The target is the transcriptional regulator MraZ from Synergistales.

Target sequence: MLMGTCEHRLDSKGRLVLPAKFRSELGSTVVCTVGLDRCVAVYSTDGWEKYLAKLQTLPFAKESARRFMRVVLGSADELPVDGAGRILVGAFLKDYAGLGEQVTIVGVSDHVELWNSERWNAGRDDILKDFESLAEGVGDFGV

Starting binder sequence: MDDDEIFLINLIQMYLQYRDRVEERGEPVSVARFRRAFERYEERHGGFKNLGLRQAFVEAFLQ

The two are predicted to dock like this:
Amino acid sequence: MLMGTCEHRLDSKGRLVLPAKFRSELGSTVVCTVGLDRCVAVYSTDGWEKYLAKLQTLPFAKESARRFMRVVLGSADELPVDGAGRILVGAFLKDYAGLGEQVTIVGVSDHVELWNSERWNAGRDDILKDFESLAEGVGDFGV
Amino acid sequence: MDDDEIFLINLIQMYLQYRDRVEERGEPVSVARFRRAFERYEERHGGFKNLGLRQAFVEAFLQ
């Protein structure tokens, strides 16, 4: 189970050290793609397969499913974790998430998320708070 | 990647997160509750620009 938060620096080549606490669960190869609210989602290969299986259970109409899958799969990078525990984050995902010099790395049960540290520290979008209230059945979503 | 694609990614990821949590409690997904969350997200972020994509999403998830 992936949990906890750290901060690391993205080097000039786009390499990011993965914290040791995540590396044993992520393994030697990861899959990175676009994540929630402009983060990079990082999966182990097993976690990626489980994520794809969850997508198959969605009530997609054909057109929206095709468009969503094209973006998520088209953005996906399968990356080796090098001997120093680093992954090379590609330019597209770096730009999508606005990854600068400081990256906040968050374990979220079945994957890891890479965030622009300024955005993370400034607080995330209120929409995420609304979806959390939705999931708990509180606030405007209870009655 | 355009604004509609970002919007769709966020909605699908939040739907999955919502579904996972309510199913852990043995509860069904509430279409009405998810619709309210969708409407708030539209208010804040302007919604889908492609109306055909919006309609496809609504038909699939918000019946």

All structures and effects on binding described here are computed predictions, not laboratory measurements.

The first step makes the binder substitutions R19->M + R25->M + F34->M. Relative to the starting design, the first incumbent, the variant is predicted to bind far worse. Methionine cannot reproduce the hydrogen bonds from binder R19 to target T57 and from binder R25 to the backbone of target A135, and it replaces a ring that lies against target F131. The variant cannot be placed reliably, so the cost of each loss is unknown.

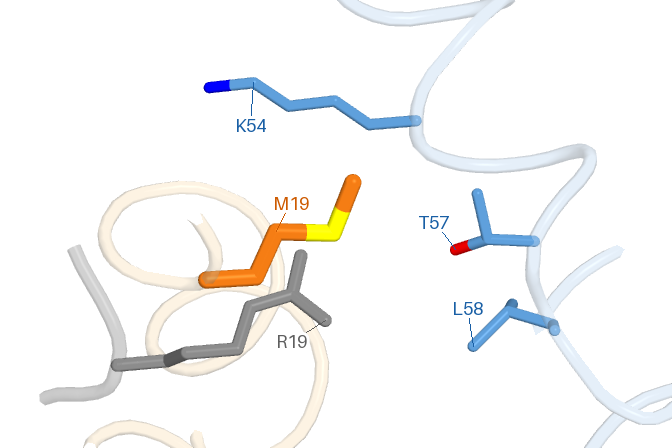
R19->M beside target K54, T57 and L58, with the old side chain in gray, the new one in orange and target residues in blue. Here and below, any dashes link polar atoms that lie close in one sampled model; a bond that most other predictions lack is treated as absent in the text.

The predicted affinity of the Y18->F + R21->V + F61->Y variant comes out behind the incumbent's. Binder F18 keeps target L134 but loses A135, while binder V21 touches that alanine without arginine's salt bridge to target E136. Binder F61 lies against target L58, P59 and F60, whereas tyrosine retains only P59, perhaps because its hydroxyl suits this nonpolar patch poorly.

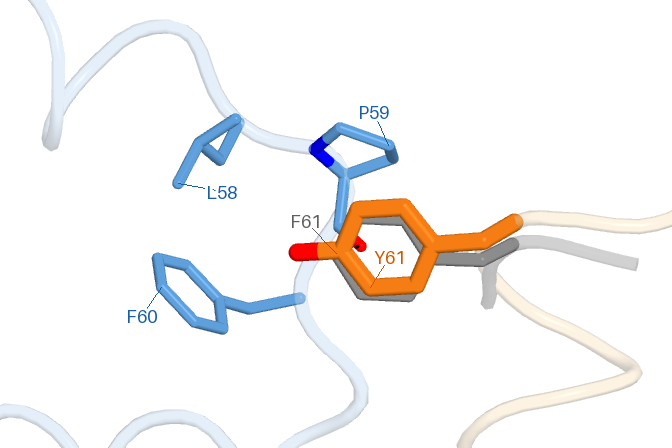
F61->Y with target L58, P59 and F60.

Introducing Y15->A + Y18->T + F61->D is expected to lower binding sharply. Three binder rings disappear, which together cover target L58, P59, F60, L134 and A135. No dependable bound arrangement emerges. Small side chains probably leave these surfaces uncovered, and aspartate would bring a charge to a hydrophobic patch.

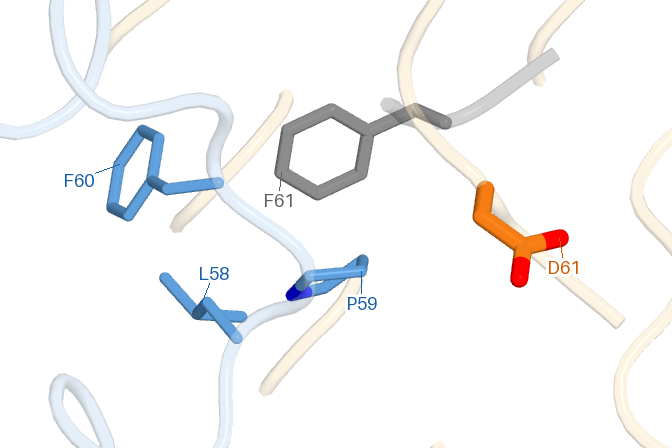
F61->D, overlaid on the incumbent's pose, with target L58, P59 and F60.

When N10->D + I12->V is introduced, the modelled complex is about as tight as before, and the incumbent stays. Like asparagine, binder D10 rests on target L36 and hydrogen-bonds to the backbone of target D37. Binder V12, one carbon smaller than isoleucine, still reaches target F60 and F68. Both substitutions appear to preserve the chemistry that matters.

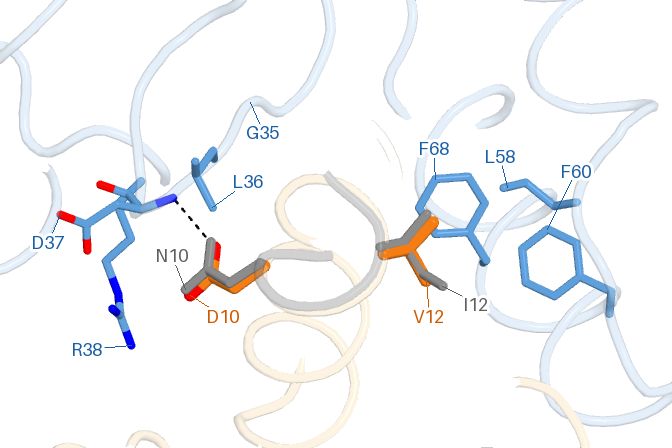
N10->D + I12->V with target L36, D37, F60 and F68.

Relative to the incumbent, R21->M + F34->Y is predicted to bind worse. Binder M21 loses the salt bridge to target E136 and only grazes target V138, while the ring at binder position 34 moves from target F131 to L134. The whole binder also shifts, making it hard to assign the decline to either substitution.

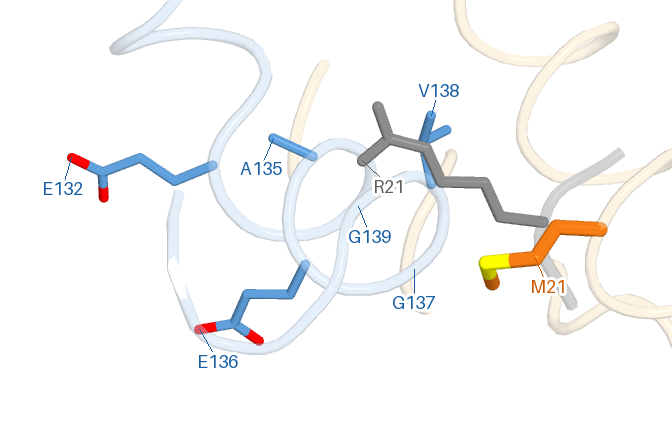
R21->M with target A135, E136 and V138.

The computed affinity of the D4->L + F34->D + L53->M variant falls far behind the incumbent's. Beforehand, binder D4 only skims target R67, binder L53 meets target S64 and R67, and binder F34 meets target F131. The variant's contacts are uncertain. A carboxylate facing an aromatic ring is a plausible liability, since burying charge is costly, but this step does not isolate it.

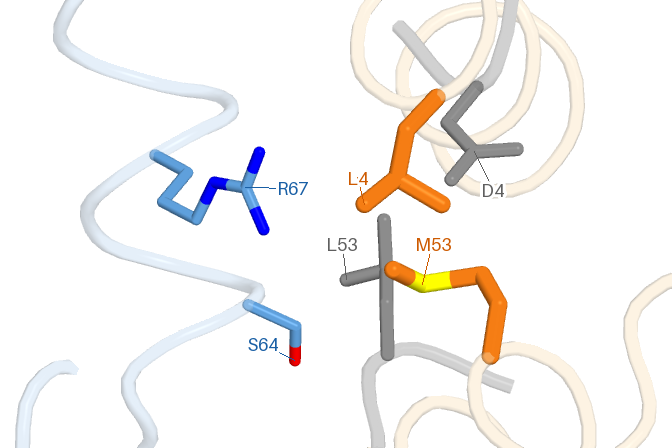
L53->M + D4->L with target S64 and R67.

Introducing I12->R + Y41->M + F61->M is predicted to lower binding greatly. Binder I12 sits against target F60 and F68, an unpromising setting for a long, charged arginine. The methionines replace rings that contact target I127 and target L58 to F60. With no reliable placement for the variant, any of these changes could contribute.

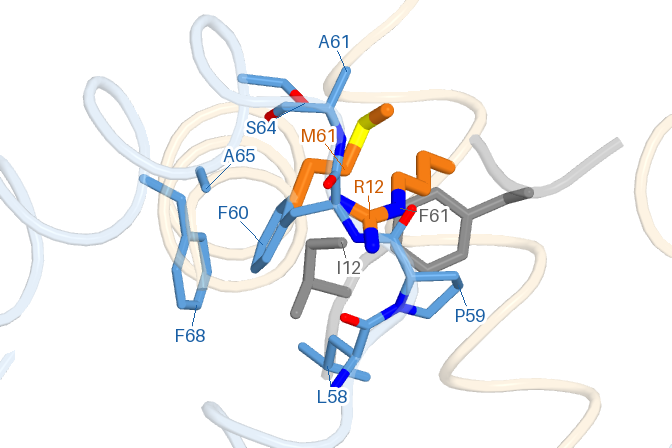
I12->R + F61->M, overlaid on the incumbent's pose, with target L58, P59, F60 and F68.

When E5->D + Y15->I + R33->I is introduced, the modelled complex is much weaker. Its geometry is uncertain, but the old contacts suggest reasons. Aspartate may be too short to keep binder E5's salt bridge to target R67, and isoleucine cannot copy binder R33's hydrogen bond to the backbone of target F141. The tyrosine against target L58 is also gone.

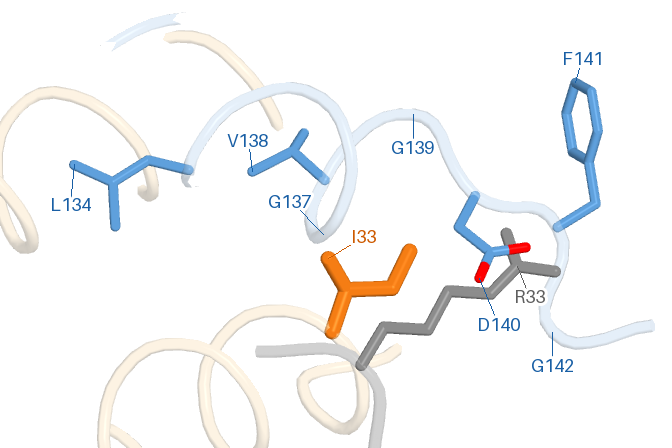
R33->I with target L134, G137 and F141.

Relative to the incumbent, Y18->W + R21->N + R44->G is predicted to bind about the same and is not kept. Binder W18 lies against target E132 and A135, and binder N21 hydrogen-bonds to that glutamate in place of the bridge to target E136. Binder R44 has only a marginal contact to lose. The binder shifts, and the new contacts may offset those surrendered.

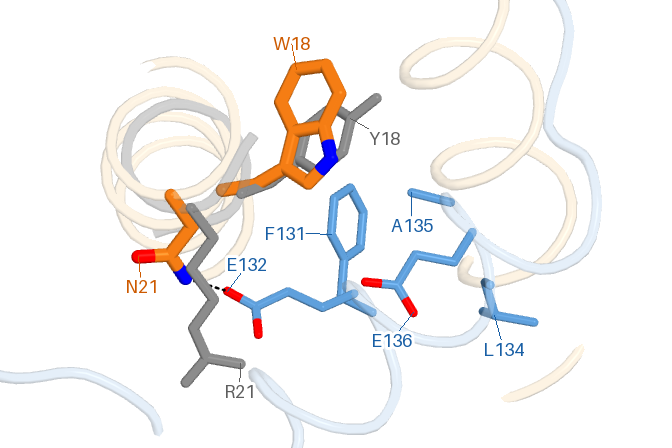
Y18->W + R21->N with target E132, L134, A135 and E136.

The predicted affinity of the L8->R + R25->K + A37->L variant comes out far behind the incumbent's. Arginine brings charge to where binder L8 meets target F68, and leucine adds bulk where binder A37 fits against target F131 and F141. Lysine may also alter the hydrogen bond to the backbone of target A135. These remain inferences, as the variant has no trustworthy pose.

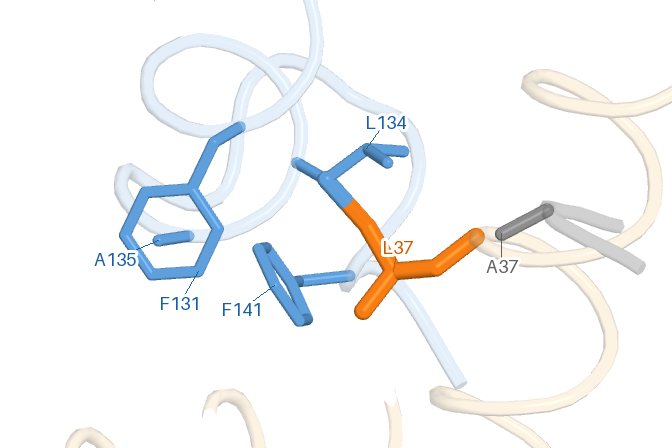
A37->L with target F131, L134 and F141.

Introducing I6->V + R44->V is expected to leave binding essentially intact, and the starting design remains the incumbent. Binder I6 only brushes target R38 and Y96, as binder R44 does target D126. The first valine still grazes target R38 and the second has no steady partner, so little seems to be at stake at either position.

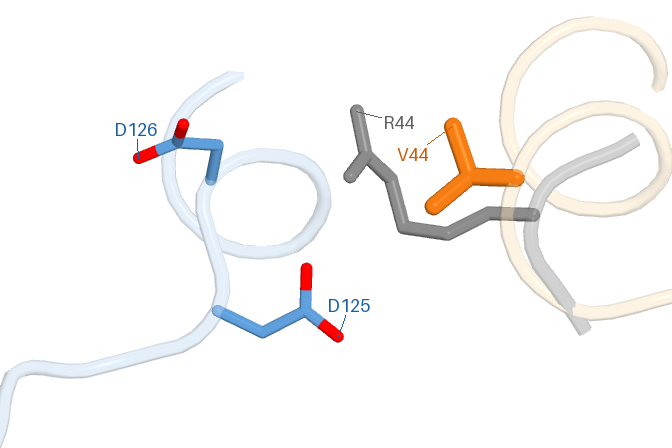
R44->V with target D125 and D126.

When Q17->L + L53->M is introduced, the modelled complex is tighter, and the variant becomes the incumbent. Binder Q17 has no lasting contact, whereas leucine reaches target F131, plausibly adding hydrophobic burial. Binder M53 keeps target R67 but leaves S64. Contacts also rearrange along the binder's first helix, where I12 gains target L58 and binder L8 exchanges target F68 for R67. Neither substitution can claim the gain alone.

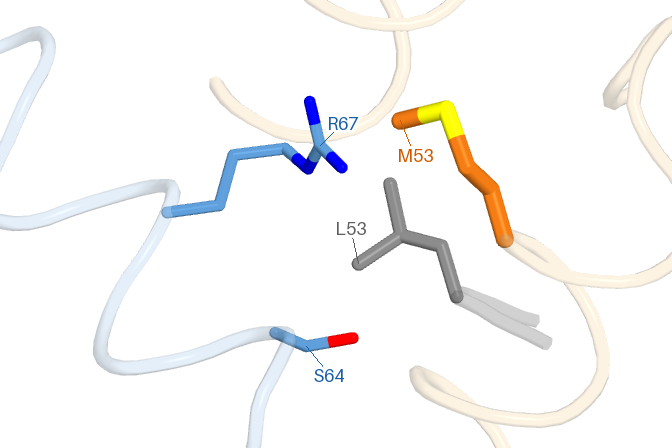
L53->M with target S64 and R67.

Relative to this new incumbent, L8->T + R25->D + R33->H is predicted to bind worse. Binder T8 retains little of leucine's packing against target S64 and R67, and binder D25 loses the hydrogen bond to the backbone of target A135. Binder E5 also loses its salt bridge. Binder H33 adds contacts with target V138 and F141, but apparently these do not compensate.

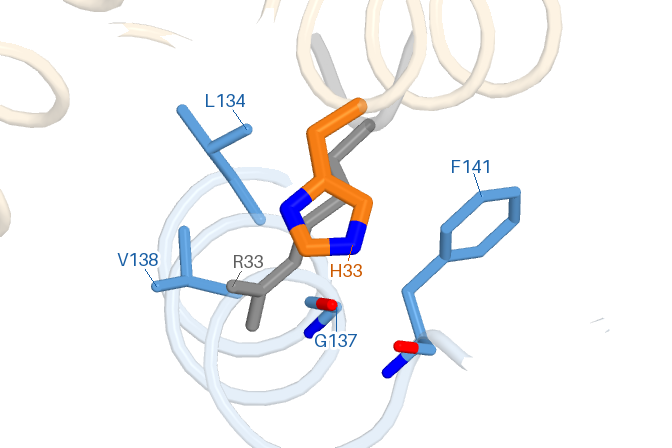
R33->H with target G137, V138 and F141.

The computed affinity of the I12->V + Q13->H variant comes out ahead of the incumbent's, and both substitutions are carried forward. Binder V12 preserves contact with target L58 and F68. Binder H13 gives up glutamine's hydrogen bonds to the backbone of target V34 and L36, but both rests against and hydrogen-bonds to target Y51 while staying on target G35, L36 and F68. A compact polar ring may suit this partly aromatic site, although histidine is never tested alone.

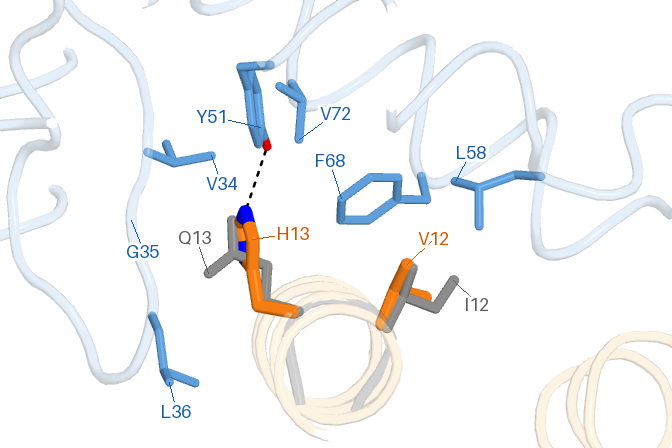
Q13->H + I12->V with target G35, L36, Y51, L58 and F68.

Introducing I9->V + M14->L + L17->E is predicted to raise binding, and all three pass into the incumbent. Binder M14 only grazes target L36 and I127, whereas the branched leucine settles against target L36 and F131, and binder L11 now reaches that ring too. Binder V9 keeps target V34 and V71 but releases F68. By this stage binder L17 merely skims target L36, as does the glutamate replacing it. Better packing around target F131 is a reasonable explanation for the joint gain.

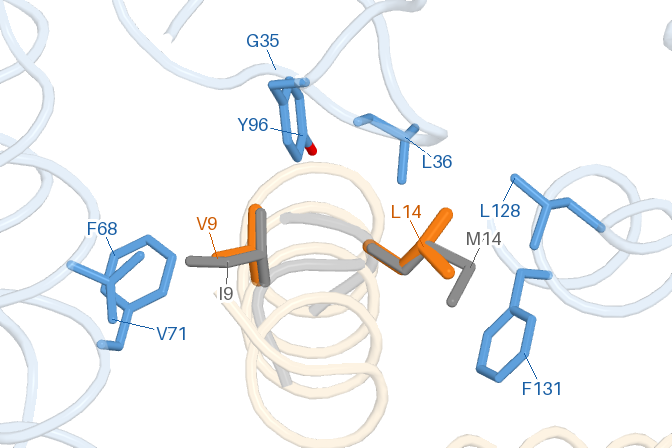
I9->V + M14->L with target L36, F68, V71 and F131.

When A37->I + L51->P is introduced, the modelled complex is weaker than the incumbent's. Binder I37 keeps target F131 and trades F141 for L134. Binder L11, F34 and Y41 all lose target F131, though binder E17 and Y18 gain it, suggesting that added bulk disturbs the packing. Binder position 51 has no steady target contact before or after, but proline could distort the third helix.

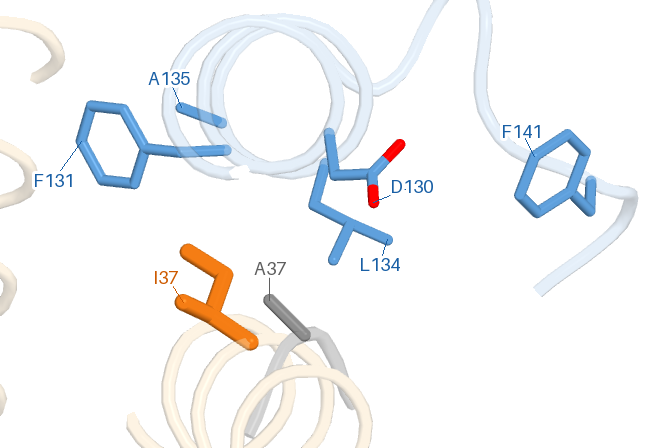
A37->I with target F131, L134 and F141.

Relative to the incumbent, A56->D + E59->D is predicted to bind far worse. Binder A56 rests on target E63 and binder E59 lightly touches target K62, but neither aspartate holds a contact. Repulsion between binder D56 and target E63 is one possible cause. The binder shifts, separating its L11 and L14 from target F131 and its V12 from target L58.

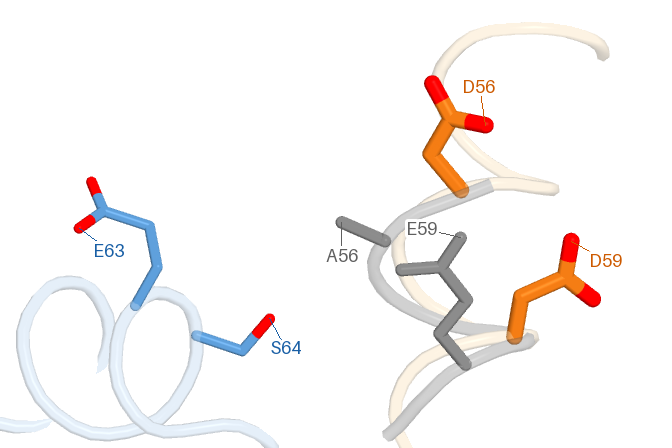
A56->D + E59->D with target E63 and S64.

The predicted affinity of the R21->E + Y41->F variant comes out behind the incumbent's. Binder E21 still touches target A135, but a like charge replaces the salt bridge partner of target E136. Binder F41 keeps target I127 and F131 and adds D126 and D130. Those carboxylates may offer a nonpolar ring little, so broader contact need not mean better contact.

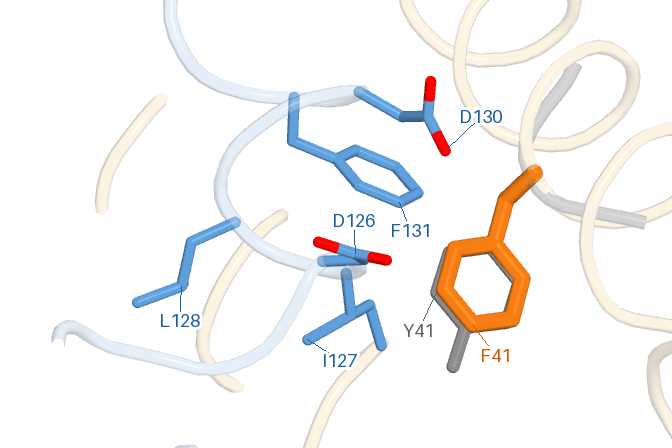
Y41->F with target D126, I127, D130 and F131.

The best design overall carries I9->V + I12->V + Q13->H + M14->L + Q17->E + L53->M. It is predicted to bind far better than the starting design, with a confidently modelled interface.

Final binder sequence: MDDDEIFLVNLVHLYLEYRDRVEERGEPVSVARFRRAFERYEERHGGFKNLGMRQAFVEAFLQ

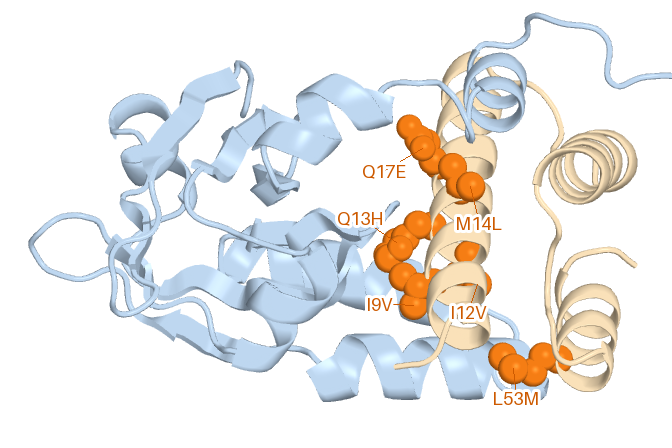
The whole final complex, with the target in pale blue, the binder in pale orange and side chains that differ from the start as orange spheres.

The predictions favor a binder whose first helix presents modest aliphatic side chains at positions 8, 9, 11, 12 and 14 to target V34, L36, L58, F68, V71 and F131. Among them, binder H13 supplies a polar ring for target Y51, and binder position 10 hydrogen-bonds to the backbone of target D37 as either asparagine or aspartate. On the other helices, the favored pattern keeps binder F34 and Y41 against target F131, binder F61 against target L58 and P59, and small alanines at binder positions 37 and 56.

Around this core, the predictions favor complementary polar groups: binder E5, D20 and R21 pair with target R67, K54 and E136, and binder R19 and R25 hydrogen-bond to target T57 and the A135 backbone. Binder positions 6 and 44 appear tolerant, and R21 can be replaced in one variant that forms new contacts nearby. The predictions disfavor variants that put charge at binder positions 8, 12, 34 or 61, bulk at 37 or acid opposite target E63 or E136, as well as those that strip away several aromatic rings. Because every step combines substitutions, these preferences are inferred from patterns across the variants.